Side-chain changes in a nanobody designed against a DUF5678 domain-containing protein

The target is a DUF5678 domain-containing protein from Chloroflexota.

Target sequence: MMMNRNLVLYEEFVKYLIEQPALAESIPNGATLVFLPEDDPELYAANLELIEQARHDHAQVAAIRVKELVPPTRSRLIEPRLEPLAT

Starting nanobody, numbered sequentially along the chain: QVQLQESGGGLVQAGGSLRLSCAASGGTFILRYMAWFRQAPGKAREFAAGINSIDGSTDYEDSVKGRFTISRDNAKNTMYLQMNSLKPEDTAVYYCAAIISRTDDLYLFLGLSFYWGKGTQVTVSS

Backbone model:
Amino acid sequence: MMMNRNLVLYEEFVKYLIEQPALAESIPNGATLVFLPEDDPELYAANLELIEQARHDHAQVAAIRVKELVPPTRSRLIEPRLEPLAT
Amino acid sequence: QVQLQESGGGLVQAGGSLRLSCAASGGTFILRYMAWFRQAPGKAREFAAGINSIDGSTDYEDSVKGRFTISRDNAKNTMYLQMNSLKPEDTAVYYCAAIISRTDDLYLFLGLSFYWGKGTQVTVSS
Repeated sequence: MMMNRNLVLYEEFVKYLIEQPALAESIPNGATLVFLPEDDPELYAANLELIEQARHDHAQVAAIRVKELVPPTRSRLIEPRLEPLAT
Repeated sequence: QVQLQESGGGLVQAGGSLRLSCAASGGTFILRYMAWFRQAPGKAREFAAGINSIDGSTDYEDSVKGRFTISRDNAKNTMYLQMNSLKPEDTAVYYCAAIISRTDDLYLFLGLSFYWGKGTQVTVSS
């Protein structure tokens, strides 16, 4: 389990907002961003505590439910080829 | 409590240039990412340009690449957008957005906060 999964979720969320600006427009000014990753129950539960603390403190929360964080690809090479070389 | 203040908007002829600024203030914080979004009349708000305030990497919407340059001055908590070769379709209200944290300690889950500025009007006449 990755110890910095919140950072990874944040970085992927920024990429998403670039592609999907309508979601960005819906985030209230000053809202605390809290991720709820359905594929990481331990982090999900920990981040629910952040929501409860923010509600206790009367802070606005933008809770972002994430169904899945897809893994990065292992290789980004497209069609590598071994070139035959003359002797 | 953090406030974003845009400046530098105005009226300019097509082909001209403007430089927008967005200054972040209001206590102790770390800027993580800053961006410009824009909203033309009758349209949804769209991303224009952004900068990762930690590593300096930049993102641009395709229609502004090569014409707009985003930069930062971390000492001043200020982001700049240099807009060159302006076109009438660049006419919009430009909003500064920022993601900030109060600490680098991610294990405490102190949260990231999202902020909008009030917007600055850019009008490009033909």

All structures and binding outcomes reported here come from computation, and none has been measured.

The first candidate makes the change L110→R in the binder's CDR3, where the leucine has no lasting contact with the target. With L110→R, the predicted association of the binder with the target improves. The arginine grazes target L50, and binder L112 gains contact with target L33. A long, charged side chain may suit this peripheral site better than a leucine with nothing to bury against. This candidate becomes the working design, on which further changes are made and against which they are judged.

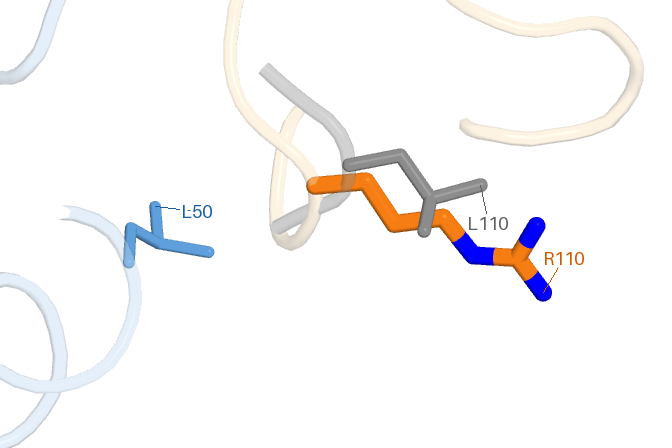
L110→R is shown beside target L50, with the old side chain in gray, the new one in orange and target residues in blue. Each close-up shows one of several predicted models, with close polar atoms joined by dashes; a bond that most other predictions lack is treated as absent in the text.

F114→L alters a CDR3 residue whose ring rests against target I27 and L33 and whose backbone hydrogen-bonds to that of target G30 and A31. The change weakens predicted binding and is dropped. Leucine keeps the hydrogen bonds and I27 but loses L33, while binder Y107 and W116 part from target M3 and E25, respectively. The smaller side chain probably cannot span this hydrophobic patch.

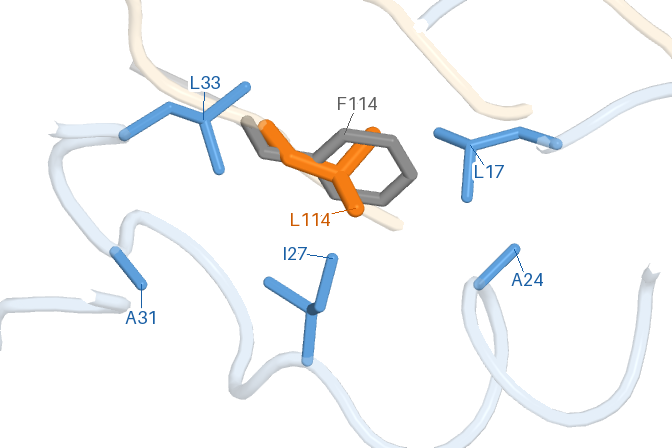
F114→L is shown with target I27, A31 and L33.

Here Y33→I and L112→R are examined together. In CDR1, Y33 touches target V14; in CDR3, L112 lies against target Y10 and L33 and pairs with the L33 backbone. Predicted binding is diminished, and neither change is kept. I33 still meets V14. R112 retains Y10, adding a backbone hydrogen bond to it, and keeps the pairing with L33 but not the side-chain contact. Binder F37, D59 and I99 also lose contacts. A charge among hydrophobic residues is a plausible cost, though the two changes cannot be separated.

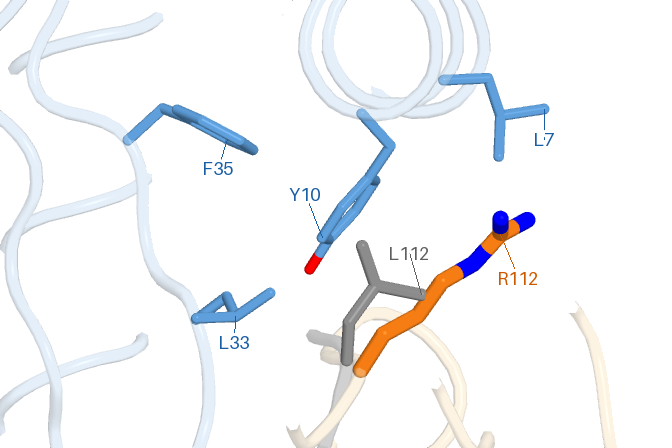
L112→R is shown with target L7, Y10, L33 and F35.

The next change is Y107→L, at a CDR3 residue that touches target M3. The binder's modelled hold on the target is neither tighter nor looser, so the working design keeps tyrosine. Leucine makes the same contact, which suggests that this spot near the target's N-terminus does not require a ring.

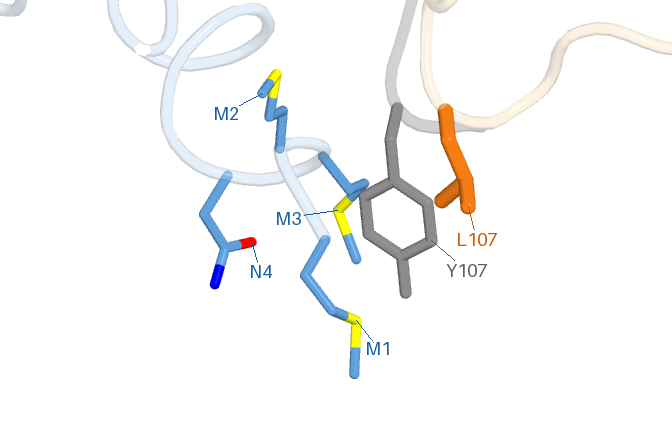
Y107→L is shown with target M1, M2, M3 and N4.

Y33→F removes the hydroxyl from the binder residue beside target V14, and I99→W enlarges a CDR3 residue that rests on target Y10. The paired change hurts predicted binding and is set aside. F33 stays on V14, but W99 leaves Y10 for target V14 and L17. Binder L112 loses its side-chain contact with target L33, and the hydrogen bond from binder W116 moves from the backbone of target I27 to that of A24. The bulky indole may disturb its neighbors, although its effect is not isolated.

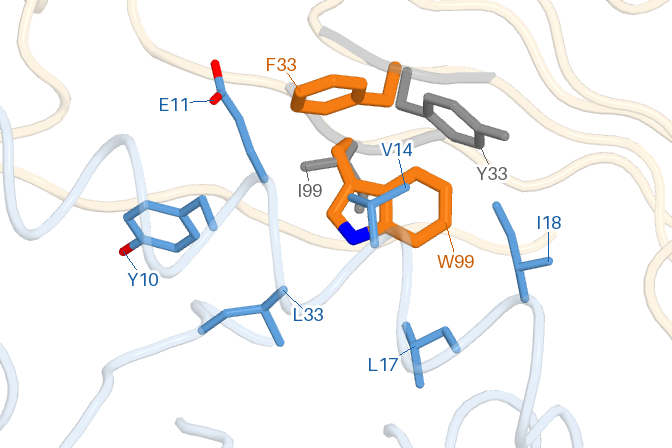
I99→W and Y33→F are shown with target Y10, V14, L17 and L33.

S113→Y replaces a CDR3 serine that only brushes target A31 and T32. In terms of predicted binding, it is a large step backward from the working design, and serine stays. The tyrosine settles against T32, while binder Y107 loses target M3. These small differences do not explain so large a decline.

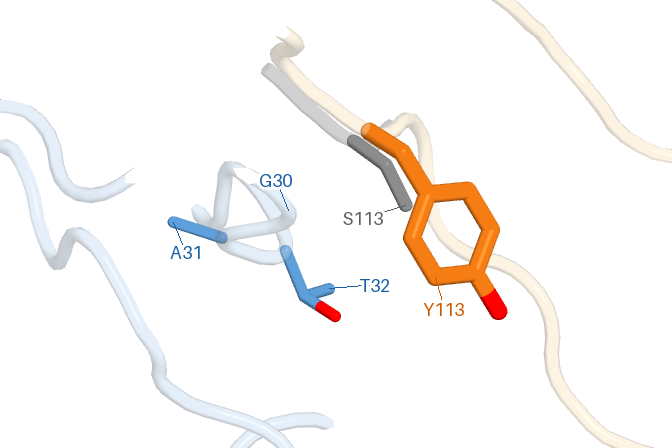
S113→Y is shown with target G30, A31 and T32.

R110→D reverses the charge of the binder residue that grazes target L50. With this change, the modelled association deteriorates, and arginine is retained. The aspartate makes no persistent contact, and binder Y107 again leaves target M3. Aspartate is probably too short to reach L50, and its charge may be unwelcome near acidic target residues such as E49.

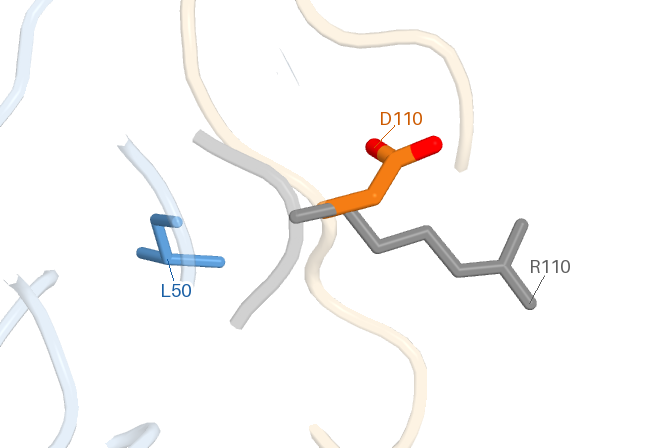
R110→D is shown with target L50.

Y107→M offers a flexible side chain in place of the ring that touches target M3. It has no appreciable effect on predicted binding and is not adopted. Methionine keeps the M3 contact, as leucine does, so the position appears indifferent among these largely nonpolar residues.

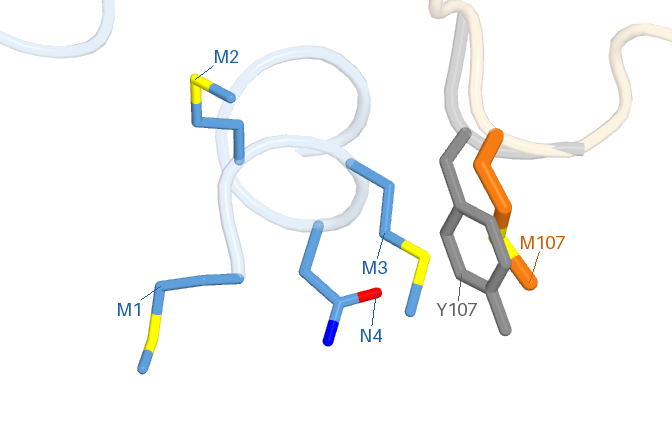
Y107→M is shown with target M1, M2, M3 and N4.

Two CDR3 changes, L108→D and G111→I, are examined together. L108 lies against target N6, L7 and Y10, whereas G111 has only glancing contact with target L33 and L50. Predicted binding is enhanced, and both changes enter the working design. D108 withdraws to a light touch on target M3, which binder Y107 no longer contacts. I111 presses against L50, and binder R110 now does so too. Better hydrophobic cover of L50 may outweigh the contacts given up by the leucine, but neither change can be credited alone.

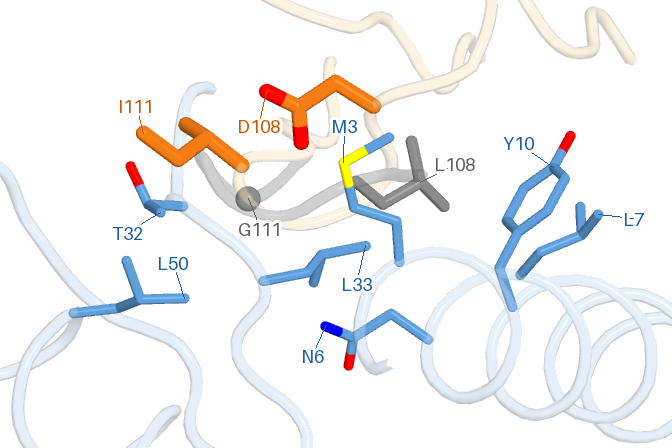
L108→D and G111→I are shown with target M3, N6, L7, Y10, L33 and L50.

The following change, L112→T, shortens the binder side chain lying against target Y10 and L33. The computed hold on the target is looser, so leucine remains. Threonine preserves the Y10 contact and the backbone pairing but no longer covers L33, and binder F109 comes away from target N6, L7 and Y10. As with arginine, a more polar residue here accompanies loss of the L33 contact, suggesting that leucine fills a hydrophobic site and helps position the loop.

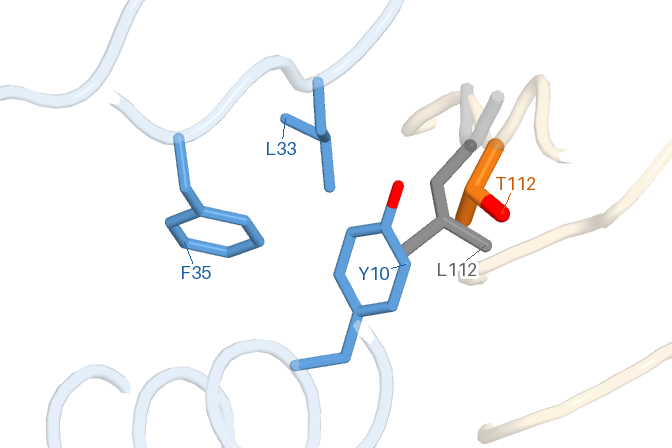
L112→T is shown with target Y10, L33 and F35.

F109→L acts on the CDR3 ring that covers target N6, L7 and Y10. The change is neutral for predicted binding and is not carried forward. Leucine holds L7 and Y10 but gives up N6, and binder R32 in CDR1 loses Y10. In this setting, a smaller hydrophobic side chain seems to cover enough of the helix.

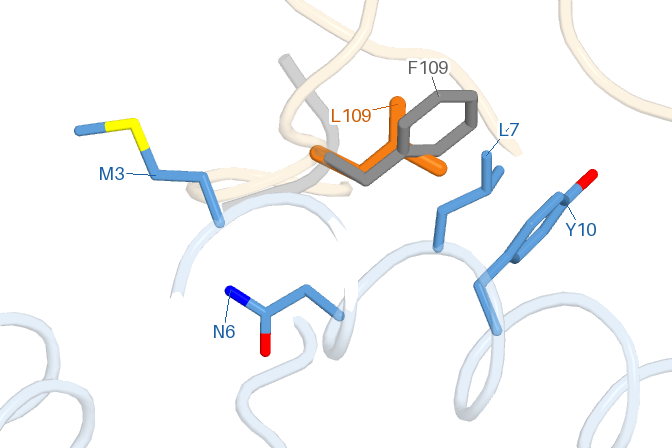
F109→L is shown with target M3, N6, L7 and Y10.

I99→L and Y115→S alter CDR3 residues that rest on target Y10 and G30, respectively. For predicted binding, the pair is a major step backward from the working design and is discarded. L99 merely skims target Y10, V14 and L33, and S115 skims N29 and G30. Binder L112 and F37 lose contacts, and W116 loses its hydrogen bond to target I27. New contacts from binder Q1 and F114 apparently do not compensate. Looser packing at both sites is a likely cause, with the share of each unknown.

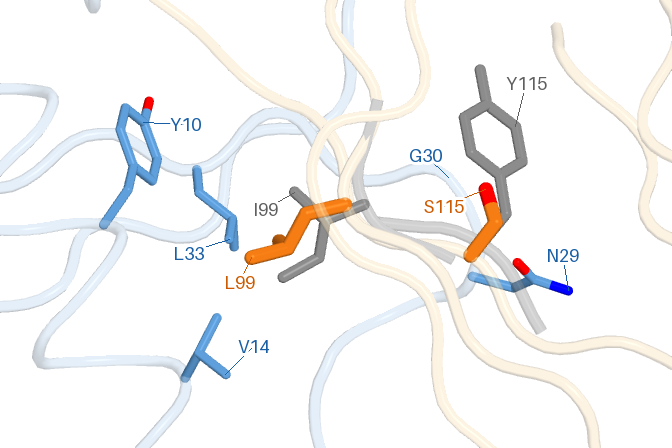
I99→L and Y115→S are shown with target Y10, V14, N29, G30 and L33.

S113→Y is tested again, now alongside D108 and I111, where the serine lightly touches the target strand from G30 to L33. With S113→Y, the predicted association improves, and tyrosine joins the working design. Its ring lies against target T32, just as in the earlier candidate that fared much worse, so that contact alone cannot explain the reversal. The changes at binder positions 108 and 111 may have set the loop in a shape that accommodates the ring.

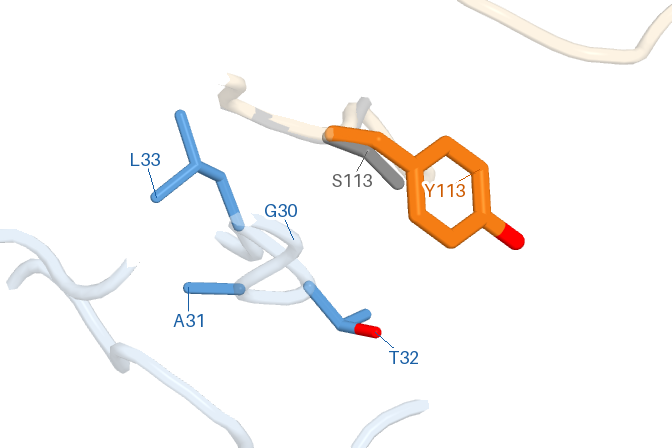
S113→Y is shown with target G30, A31, T32 and L33.

D108→S and I111→V shrink two binder residues, the first grazing target M3 and the second resting on target L50. Together they weaken predicted binding and are dropped. S108 has no stable contact, and V111 trades L50 for target T32 and V34. The binder also sits differently on the target: its Y33 gains target L17 and I18, while its R45, F47 and I99 lose E25, I18 and Y10, respectively. Valine may be too short to hold L50, although the loss of the aspartate could also contribute.

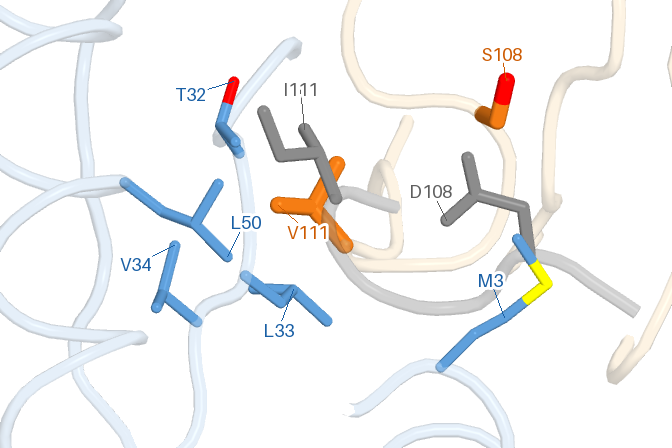
I111→V and D108→S are shown with target M3, T32, V34 and L50.

Here D108→L is examined with F109→L. The aspartate is in slight contact with target M3, and the phenylalanine covers target N6, L7 and Y10. Predicted binding is greatly diminished, and the working design stands. Both leucines touch only M3, L108 faintly, leaving N6, L7 and Y10 without their former partner, while binder Y107 moves to target L50. Because F109→L alone was tolerated, suspicion falls on D108→L or on the combination, though that earlier test preceded Y113.

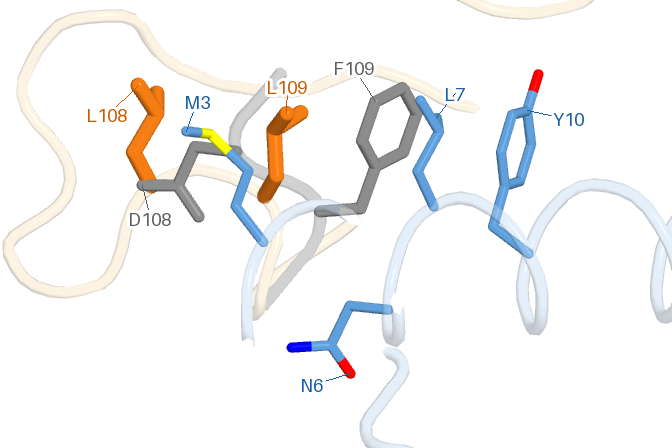
F109→L and D108→L are shown with target M3, N6, L7 and Y10.

The change I111→L swaps the binder residue on target L50 for its isomer. The modelled hold on the target is much looser, and isoleucine is kept. Leucine still contacts L50, and binder L112 even gains target F35, so the contacts do not account for the result. Isoleucine's branch close to the backbone may favor the extended shape that this stretch needs to pair with the target strand.

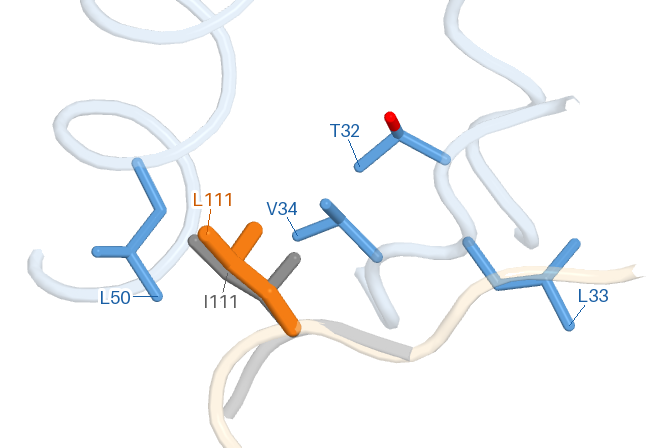
I111→L is shown with target T32, L33, V34 and L50.

Y33→W enlarges the CDR1 ring that touches target V14. The change is neutral for computed binding, so tyrosine stays. Tryptophan extends across target V14, L17 and I18, and binder R32 gains a backbone hydrogen bond to target Y10. There is evidently room for a larger ring, but the added contact brings no clear benefit.

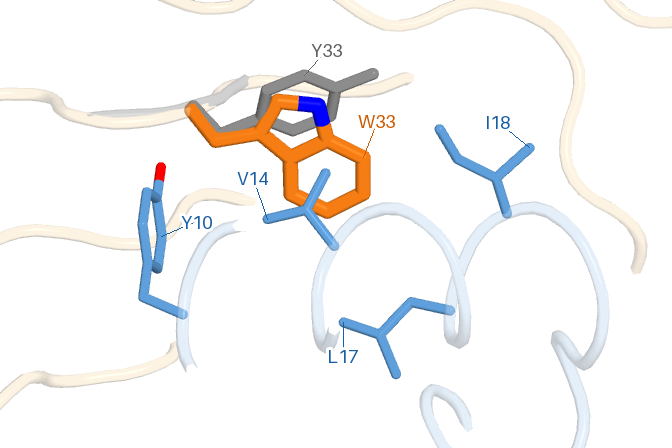
Y33→W is shown with target Y10, V14, L17 and I18.

R110→L restores the starting residue at a binder position that now rests on target L50. In terms of predicted binding, it is a step backward from the working design and is not retained. The leucine turns to target M3 and L7, binder F109 loses target N6, L7 and Y10, and binder I99 picks up target L33. A hydrophobic residue at 110 may compete with F109 for the helix, whereas arginine leaves that surface free.

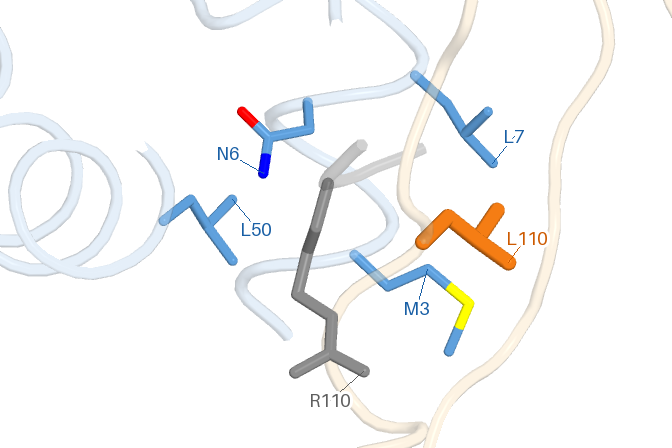
R110→L is shown with target M3, N6, L7 and L50.

The best design overall carries L108→D, L110→R, G111→I and S113→Y, all in CDR3. It is predicted to bind far better than the starting nanobody, and its interface is modelled with confidence.

Final sequence: QVQLQESGGGLVQAGGSLRLSCAASGGTFILRYMAWFRQAPGKAREFAAGINSIDGSTDYEDSVKGRFTISRDNAKNTMYLQMNSLKPEDTAVYYCAAIISRTDDLYDFRILYFYWGKGTQVTVSS

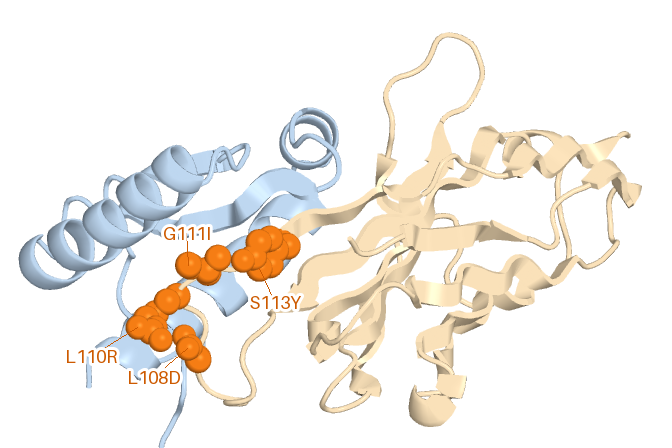
The whole final complex is shown with the target in pale blue, the binder in pale orange and the side chains that differ from the start as orange spheres.

Against this target, the predictions favor a CDR3 that pairs its backbone with the target strand at G30, A31 and L33 while covering the adjacent hydrophobic surface. Binder L112 supplies a nonpolar side chain for target Y10 and L33, and F114 a ring large enough to bridge target I27 and L33. Binder 109 needs to cover target L7 and Y10, which phenylalanine does and leucine does only in one setting. At target L50, the preferred binder residues are isoleucine at 111 and arginine at 110. Aspartate at 108 belongs to the favored combination, though it is never tested alone, and tyrosine at 113 helps only with D108 and I111 present.

Binder I99 on target Y10 and Y115 on target G30 are best left in place, on the evidence of paired changes. Framework residues F37, R45, F47 and W116, with D59 in CDR2, meet the target between I18 and N29 but are not varied. Binder position 107 tolerates leucine or methionine, and position 33 tolerates tryptophan. The predictions disfavor leucine or aspartate at 110, leucine at 111, polar residues at 112 and a smaller side chain at 114, and they do not reward added contact for its own sake.